Notebook: a nanobody against a DUF1934 domain-containing protein

The surface covered here is a broad, mostly greasy face of β-strands, edged by loops and dotted with polar and charged side chains. It belongs to a DUF1934 domain-containing protein from Sporolactobacillaceae, and the binder is a nanobody that reaches it with all three of its binding loops, CDR1, CDR2 and CDR3. Every structure and every outcome below is computed by a structure prediction model that scores the interface; nothing is measured, and whether any of these designs really binds is unknown.

Target sequence: MNNVNRSYTDKQAADFQQPVMIHLISKVMRPDGPTEEMELYTDGVLYKKGAVFYLRYREEVKDIGPVDHTIKIQDGEGMILRKGPVAMRQPLKAGASTEGTYETPLGMMRTLTETDRCHVRWHEEQGCGHIDLGYHLYLQGQDVGWFHLNFQLKKAH

Starting nanobody sequence: QVQLVESGGGSVQAGGSLRLSCAASGYTSDIRIMGWFRQAPGKEREGVAALYRNSGSTYYADSVKGRFTVSLDNAKNTVYLQMNSLKPEDTALYYCAALTPIFSGSGLLILRIYWGQGTQVTVSA

The predicted pose of the binder on its target:
Amino acid sequence: MNNVNRSYTDKQAADFQQPVMIHLISKVMRPDGPTEEMELYTDGVLYKKGAVFYLRYREEVKDIGPVDHTIKIQDGEGMILRKGPVAMRQPLKAGASTEGTYETPLGMMRTLTETDRCHVRWHEEQGCGHIDLGYHLYLQGQDVGWFHLNFQLKKAH
Amino acid sequence: QVQLVESGGGSVQAGGSLRLSCAASGYTSDIRIMGWFRQAPGKEREGVAALYRNSGSTYYADSVKGRFTVSLDNAKNTVYLQMNSLKPEDTALYYCAALTPIFSGSGLLILRIYWGQGTQVTVSA
């Protein structure tokens, strides 16, 4: 990887592609229900291109099948993209509302997120980092709940 | 944890009308969408009509627009399908469906579909 732009730009680290182990801790607070907490351990790849990180991983979802996830994130902006039997695209922008899409057997539905957390940290020397997403989700105008997704990342052995 | 009970099916001559009902019980507060699917012999199950619970927005398949009307009684958790100007090609097993949010191990929103057992609609020429 080259660092050509570090010498006279904003001193960004070099581009990379890094296999990672992922520990995802998710919290969902429904408007009229208890907080649900879930965990996923899986493998994936963390990419850095310029100021942008991409985390890609596959989740085997019970009774649904494999879902490919991409988390794109930079500077308080991001995108959740899911492909497969669950297909969705959700832009995120900290401090703002953004519209997305969710495909269903009854057609494409609109989503809306109000995002309050959207950040990434990668510690190159220690080979670890995290992605932290917090947003309130609406589906066709209906309150789904507040989501907090915390990805703990470590270099794969 | 959602149960759906359909009623109102039967036989009718072409041009006639039927009204289907579907009552939901169990964890009904999580239902976001209620609607109707149908399956004719030898065909795949297809969406007919749906209603988005709080917005009241509706969806209709092109083949039924202007003839079928979906409605919801939120107090009874009951969705209705008024079927007018029925045609022989409307003959099918009609299923009630309810869509609820669930979450995968990664917190992925999944709209789980609960199905009723179906009620037969037969339209004779």
């Amino acid at each position: 990887m080259n660092n050509v732009n570090r010498s006279y730009t904003d001193k960004q680290a070099a581009d990379f592609q890094q296999p990672v182990m992922i520990h995802l801790i998710s919290k969902v607070m429904r408007p009229d229900g208890p907080t649900e907490e879930m965990e996923l351990y899986t493998d994936g790849v963390l990419y850095k291109k310029g100021a942008v990180f991409y985390l890609r991983y596959r989740e085997e979802v019970k009774d649904i099948g494999p879902v490919d996830h991409t988390i794109k994130i930079q500077d308080g902006e991001g995108m959740i993209l899911r492909k497969g039997p669950v297909a969705m695209r959700q832009p995120l922008k900290a401090g703002a509302s953004t519209e997305g899409t969710y495909e269903t057997p009854l057609g494409m539905m609109r989503t809306l997120t109000e995002t309050d957390r959207c950040h990434v940290r990668w510690h190159e020397e220690q080979g670890c980092g995290h992605i932290d997403l917090g947003y309130h989700l609406y589906l066709q105008g209906q309150d789904v709940g507040w989501f907090h997704l915390n990805f703990q990342l470590k270099k794969a052995h | 944890q959602v149960q759906l009970v359909e009623s109102g099916g039967g036989s009718v001559q072409a041009g006639g009308s039927l009204r289907l009902s579907c009552a939901a019980s169990g964890y009904t507060s999580d239902i976001r969408i209620m609607g109707w699917f149908r399956q004719a012999p030898g065909k795949e199950r297809e969406g007919v009509a749906a209603l988005y619970r709080n917005s009241g927005s509706t969806y209709y398949a092109d083949s039924v627009k202007g003839r079928f009307t979906v409605s919801l009684d939120n107090a009874k958790n009951t969705v209705y399908l008024q079927m007018n100007s029925l045609k022989p090609e409307d003959t099918a097993l009609y299923y009630c469906a309810a869509l609820t949010p669930i979450f995968s191990g990664s917190g992925l929103l999944i709209l789980r579909i609960y199905w009723g057992q179906g009620t037969q609609v037969t339209v004779s020429a």

Residues are counted sequentially along each chain, not by an antibody numbering scheme. On the target, Val28, Met38, Val144 and Phe147 form a greasy patch, where Phe103 of the binder's CDR3 sits. Nearby, the binder's Ser104 and Ser106 hydrogen-bond to the target's Glu59. CDR1 and CDR2 lie over Met109, Gln140 and Gln142 of the target, and the binder's Asp30 forms a salt bridge with the target's Arg30. This starting design is the first current lead.

The first variant carries Arg32→Leu, in CDR1. Arg32 packs against the target's Gln142 and forms no salt bridge. The variant outperforms the starting design by a wide margin in silico and becomes the current lead. Leu32 still packs on Gln142, while Asn54 gains a backbone hydrogen bond to that same residue. A likely reason is that leucine keeps the packing without burying a charge that has no partner.

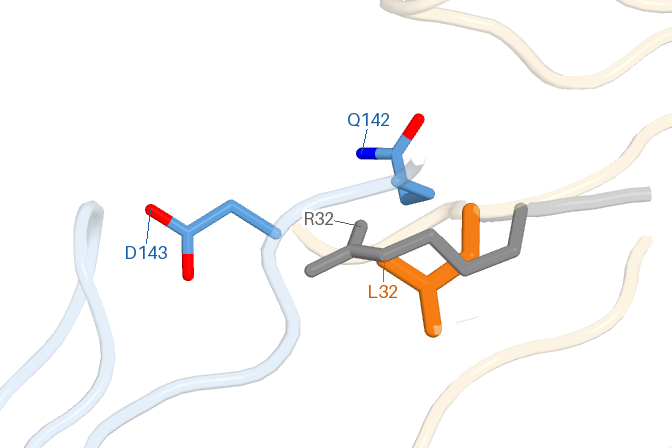
Arg32→Leu on the binder, with the old side chain in gray, the new one in orange and the target's Gln142 and Asp143 in blue. The close-ups each come from a single predicted structure, whose polar contacts are dashed; only those that persist from model to model count as bonds in the text.

The next variant pairs two CDR3 mutations, Gly105→Pro and Leu108→Ala. Gly105 makes a backbone hydrogen bond to the target's Glu59; Leu108 packs on Val67, Arg82 and Val86. The pair outperforms the lead in silico, and both mutations are carried forward. Pro105 now makes its backbone hydrogen bond to Ser26, Ala108 touches only Arg82, and the neighbouring Ile110 picks up packing on Val86. Proline may help by stiffening the loop, but the two changes can't be separated here.

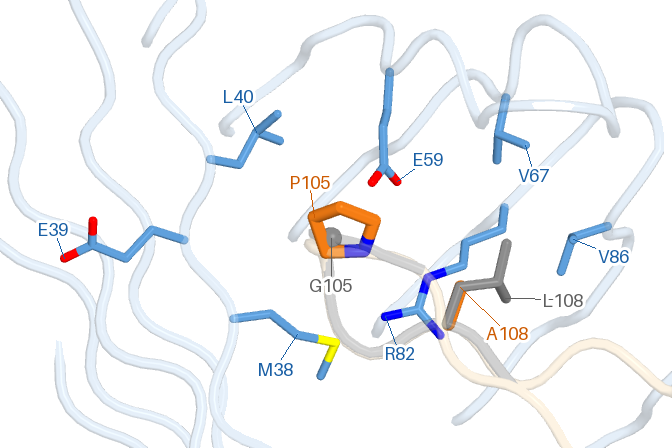
Gly105→Pro and Leu108→Ala, with the target's Met38, Glu39, Leu40, Glu59, Val67, Arg82 and Val86.

Leu109→Ser comes next, also in CDR3. Leu109 packs on the target's Tyr102 and Val144, and its backbone hydrogen-bonds to Tyr102. The variant underperforms the current lead in silico, so leucine stays. Ser109 keeps the backbone bond and some packing on Tyr102 but loses Val144. The probable cause is that a small polar side chain offers less greasy contact than leucine.

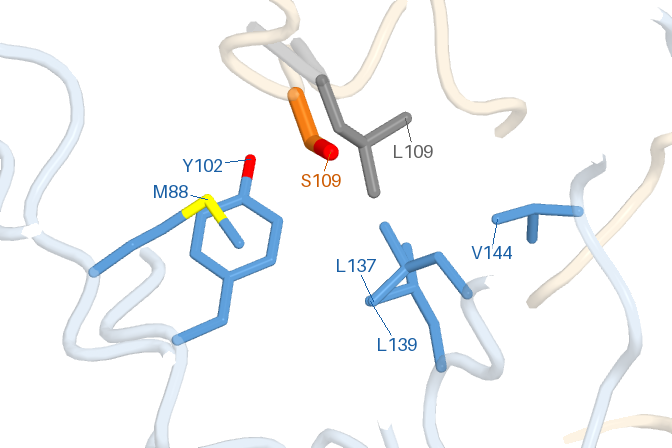
Leu109→Ser, with the target's Met88, Tyr102, Leu137, Leu139 and Val144.

Another variant makes two mutations close together, Ser104→Ile and Ser106→Arg. In the lead, Ser104 hydrogen-bonds to Glu59 and packs on Val61, while Ser106 hydrogen-bonds to Tyr57 and Glu59. The variant underperforms badly in silico, and neither mutation is kept. The model does not settle on a trustworthy placement for the new side chains, so their contacts can't be read. Both replacements are much bulkier than serine, and isoleucine cannot hydrogen-bond through its side chain, which may be part of the trouble; which mutation does more harm is unknown.

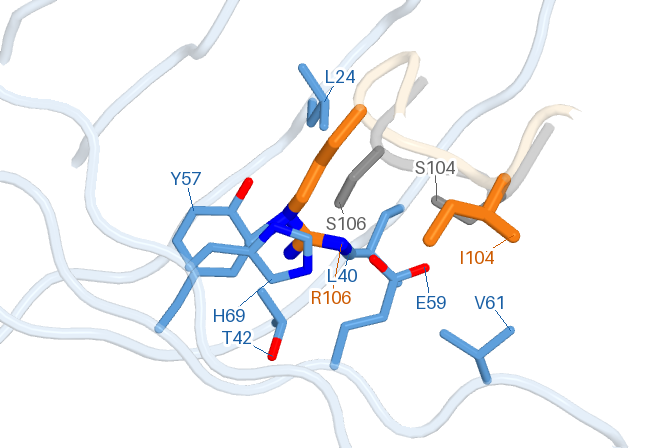
Ser104→Ile and Ser106→Arg, with the target's Leu24, Leu40, Thr42, Tyr57, Glu59, Val61 and His69.

Phe103→Leu tests the residue on the greasy patch. Phe103 packs on Val28, Arg30, Met38, Val144 and Phe147 of the target. With leucine there, the design underperforms the lead by a wide margin in silico, and Phe103 stays. Leu103 still reaches Val28, Met38 and Phe147 and adds Glu36, but loses Arg30 and Val144. Leucine is smaller and not aromatic, so it probably covers the patch less fully.

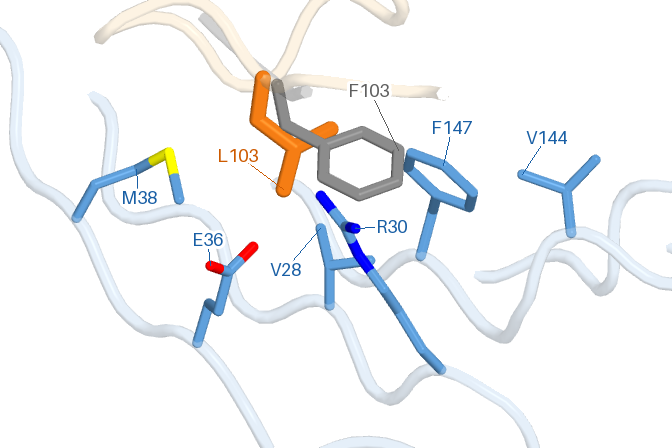
Phe103→Leu, with the target's Val28, Arg30, Glu36, Met38, Val144 and Phe147.

Ala108→Glu places an acid where the lead's small alanine packs on the target's Arg82. In silico this variant falls far short of the current lead and is dropped. Glu108 does form a salt bridge with Arg82, so the direct contacts alone don't explain the loss. One possibility is that a charge is costly at a spot where Leu108 earlier packed against Val67 and Val86.

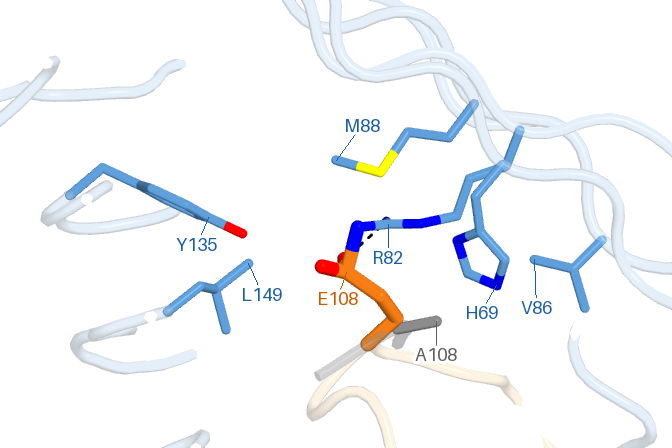
Ala108→Glu, with the target's His69, Arg82, Val86, Met88, Tyr135 and Leu149.

Pro105→Asn and Ala108→Pro are made together. Pro105 contributes a backbone hydrogen bond to Ser26, and Ala108 packs on Arg82. Although the new residues make more contacts, the variant greatly underperforms the lead in silico, which keeps Pro105 and Ala108. Asn105 bonds to Ser26, Glu59 and the backbone of Glu39; Pro108 packs on Ile80, Arg82 and Met88. Elsewhere, Ser55 loses its backbone bond to Gln142, and Ala50 and Tyr59 lose packing on Leu106. A shift in the loop's shape might be behind this, but the contacts don't show it, nor which mutation is responsible.

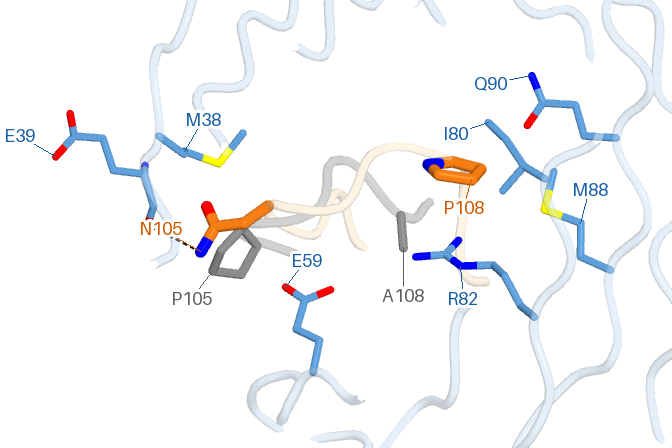
Pro105→Asn and Ala108→Pro, with the target's Met38, Glu39, Glu59, Ile80, Arg82, Met88 and Gln90.

Ser29→Lys sits in CDR1, where Ser29 only grazes the target's Asp32. The result is level with the current lead in silico, and serine is retained. Lys29 also just grazes Asp32 and forms no salt bridge. Its opposite charge seems to have too little contact to matter.

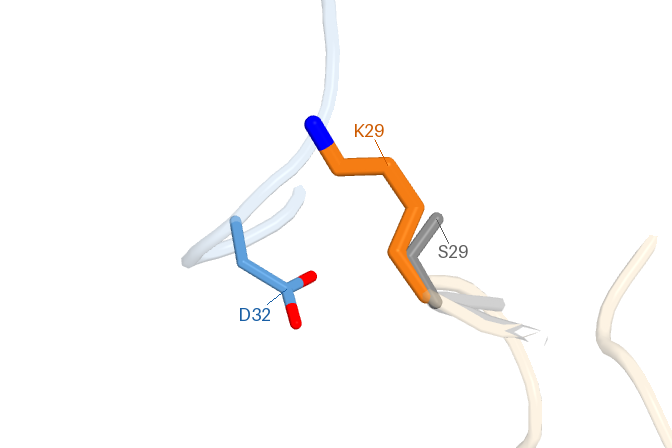
Ser29→Lys, with the target's Asp32.

Leu32→Asn returns to CDR1, where Leu32 packs on Gln142. The variant underperforms in silico, and the lead keeps its leucine. Asn32 still packs on Gln142, but the backbone hydrogen bonds from Asn54 and Ser55 to that residue disappear. Asparagine is more polar than leucine and probably gains less from being covered here.

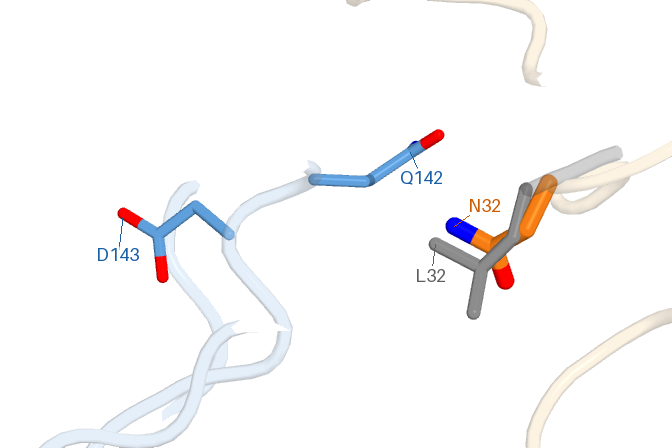
Leu32→Asn, with the target's Gln142 and Asp143.

Tyr52→Phe, in CDR2, removes a single hydroxyl group. Tyr52 packs on the target's Leu139 and Gln140, with no hydrogen bond of its own. The variant outperforms the lead in silico and takes its place. Phe52 packs on Met109, Leu139, Gln140 and Gln142. Losing an unpaired polar group beside greasy neighbours is a plausible reason.

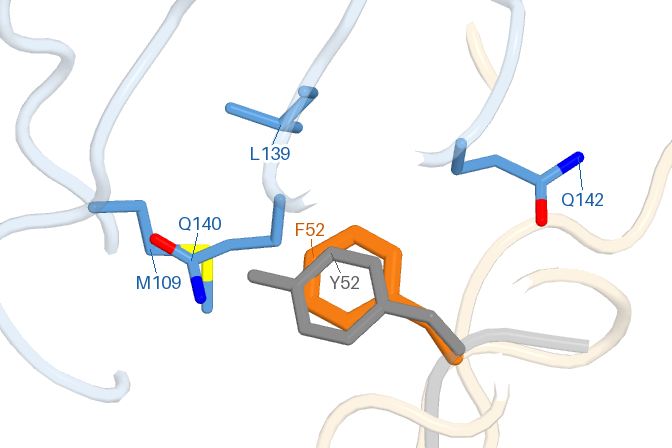
Tyr52→Phe, with the target's Met109, Leu139, Gln140 and Gln142.

Ser55→Asp and Ala108→Tyr are tried as a pair. Ser55 hydrogen-bonds through its side chain to the backbone of Gln140 and through its own backbone to Gln142; Ala108 packs on Arg82. The pair underperforms the new lead by a wide margin in silico and goes no further. Tyr108 gains packing on Val67 and Val86 and a hydrogen bond to the backbone of Val86, but Asp55 barely meets Gln142 and Ser57 loses its bond to Gln140. The lost CDR2 bonds may well contribute, though the pair leaves the blame shared.

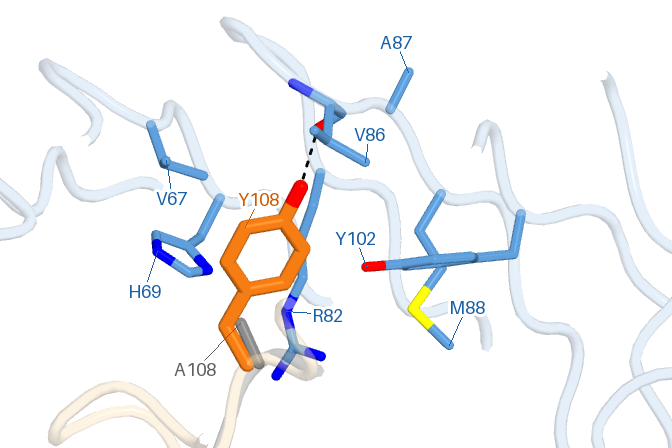
Ala108→Tyr, with the target's Val67, His69, Arg82, Val86, Ala87, Met88 and Tyr102.

Ser104→Val is combined with Leu111→Val. Ser104 hydrogen-bonds to Glu59 and packs on Val61, while Leu111 packs on Tyr102 and Thr104. This variant underperforms in silico, and the lead stands. Val104 packs on Glu59 and Val61 but cannot replace the hydrogen bond; Val111, a shorter side chain, only skims Tyr102 and Pro105. Either loss could matter, and the pair does not say which.

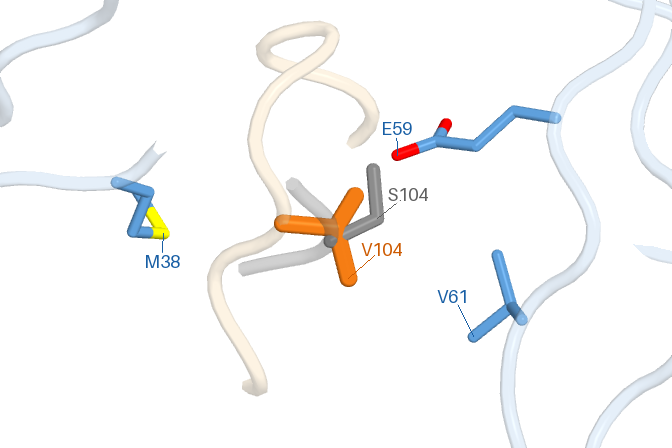
Ser104→Val, with the target's Met38, Glu59 and Val61.

Asn54→Lys changes a CDR2 residue that packs on Gln142 and hydrogen-bonds to it through its backbone. In silico the variant performs about as well as the current lead, so asparagine remains. Lys54 keeps both contacts and adds a salt bridge with the target's Asp32. A salt bridge open to water often adds little, which may be the case here.

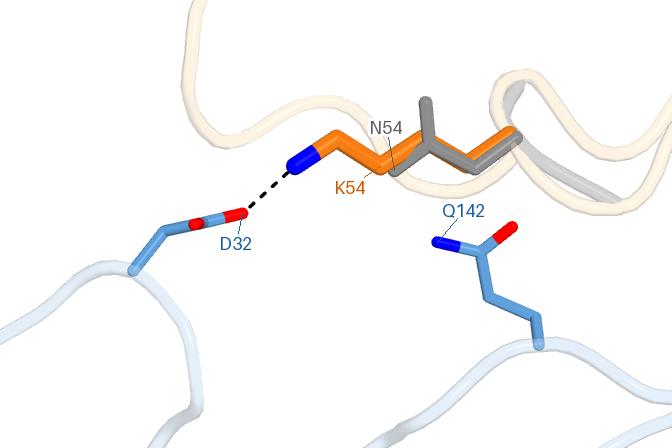
Asn54→Lys, with the target's Asp32 and Gln142.

Ser57→Lys and Leu111→Pro arrive together. Ser57 hydrogen-bonds to the backbone of Gln140, and Leu111 packs on Tyr102 and Thr104. The variant underperforms severely in silico; both original residues stay. Lys57 makes only slight contact with Gln140, and Pro111 has only glancing contact with Val86, Tyr102 and Pro105. Loss of good contacts at both sites is a reasonable explanation, without separating them.

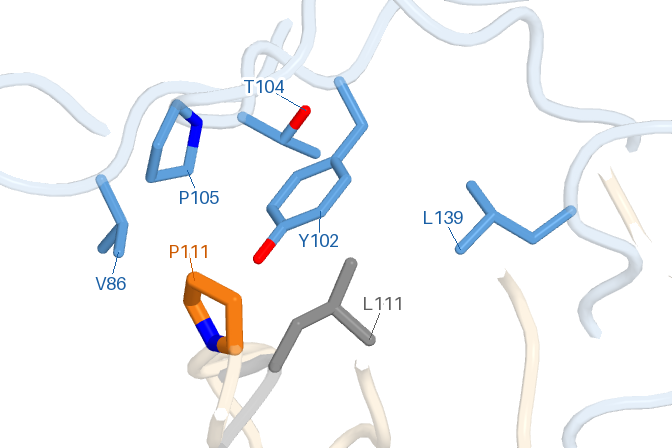
Leu111→Pro, with the target's Val86, Tyr102, Thr104, Pro105 and Leu139.

Thr100→Lys alters a CDR3 residue with no steady contact to the target. The variant neither outperforms nor underperforms the lead in silico, and threonine is kept. Lys100 finds no steady contact either, which fits the flat result.

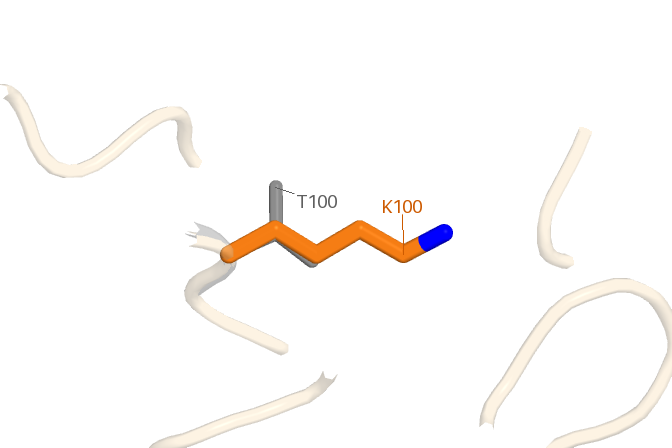
Thr100→Lys, with no target residue close enough to be drawn.

Pro101→Ala is next along CDR3, where Pro101 lightly touches the target's Arg30. In silico it is on a par with the lead, which is left as it is. Ala101 gains a backbone hydrogen bond to Arg30, while Pro105 loses packing on Leu40 and Ile110 on Val86. Gains and losses may simply cancel.

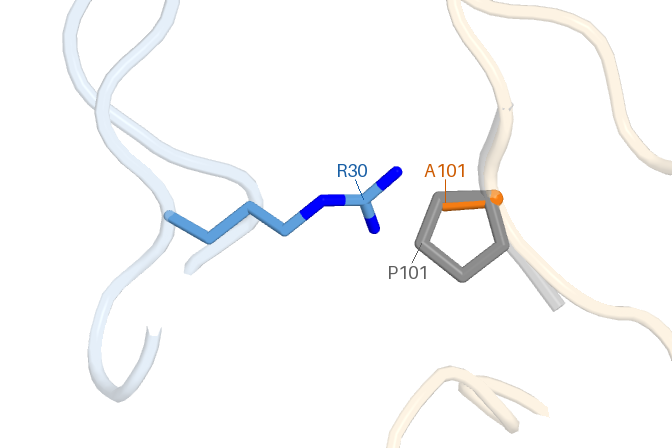
Pro101→Ala, with the target's Arg30.

Arg53→Gln removes a positive charge from CDR2, where Arg53 has only a slight brush with Gln142. Performance in silico is essentially unchanged, so the lead keeps arginine. Gln53 touches Gln142 just as lightly, which suggests that this side chain has little role in the modelled interface.

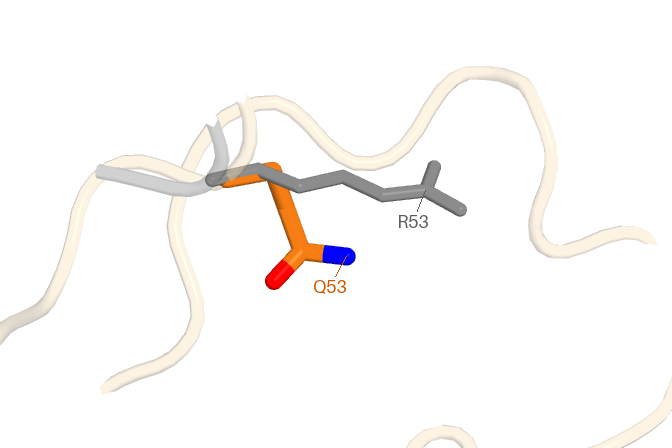
Arg53→Gln, with no target residue close enough to be drawn.

The overall best is therefore the lead set by Tyr52→Phe. It carries Arg32→Leu, Gly105→Pro, Leu108→Ala and Tyr52→Phe, and outperforms the starting design by a wide margin in silico.

Final nanobody sequence: QVQLVESGGGSVQAGGSLRLSCAASGYTSDILIMGWFRQAPGKEREGVAALFRNSGSTYYADSVKGRFTVSLDNAKNTVYLQMNSLKPEDTALYYCAALTPIFSPSGALILRIYWGQGTQVTVSA

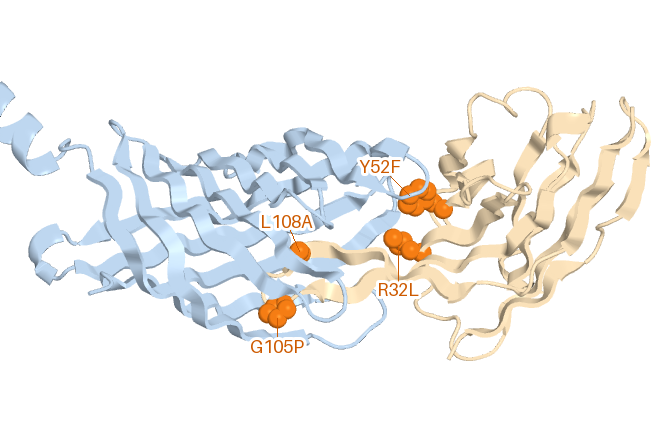
The whole final complex, with the target in pale blue, the binder in pale orange and the side chains that differ from the start as orange spheres.

For this target, the predictions favor greasy side chains on the greasy strands: Phe103 on the patch around Val28 and Phe147, Leu109 beside Tyr102 and Val144, and Phe52 over Met109 and Leu139. Leucine is also preferred at 32, over both arginine and asparagine. Small serines at 55, 57, 104 and 106 supply hydrogen bonds to Gln140, Gln142, Tyr57 and Glu59 and look worth keeping, as does Leu111, although these positions were changed only in pairs. At 108, alanine is the safest choice seen: glutamate alone fares far worse despite its salt bridge, while proline and tyrosine fail only in company. Pro105 belongs to the best design, but its own share is unproven. Positions 29, 53, 54, 100 and 101 tolerate the single changes tried. What to avoid is polarity at 32 or 109, a smaller side chain at 103, an acid at 108, and the assumption that an added contact means better predicted binding.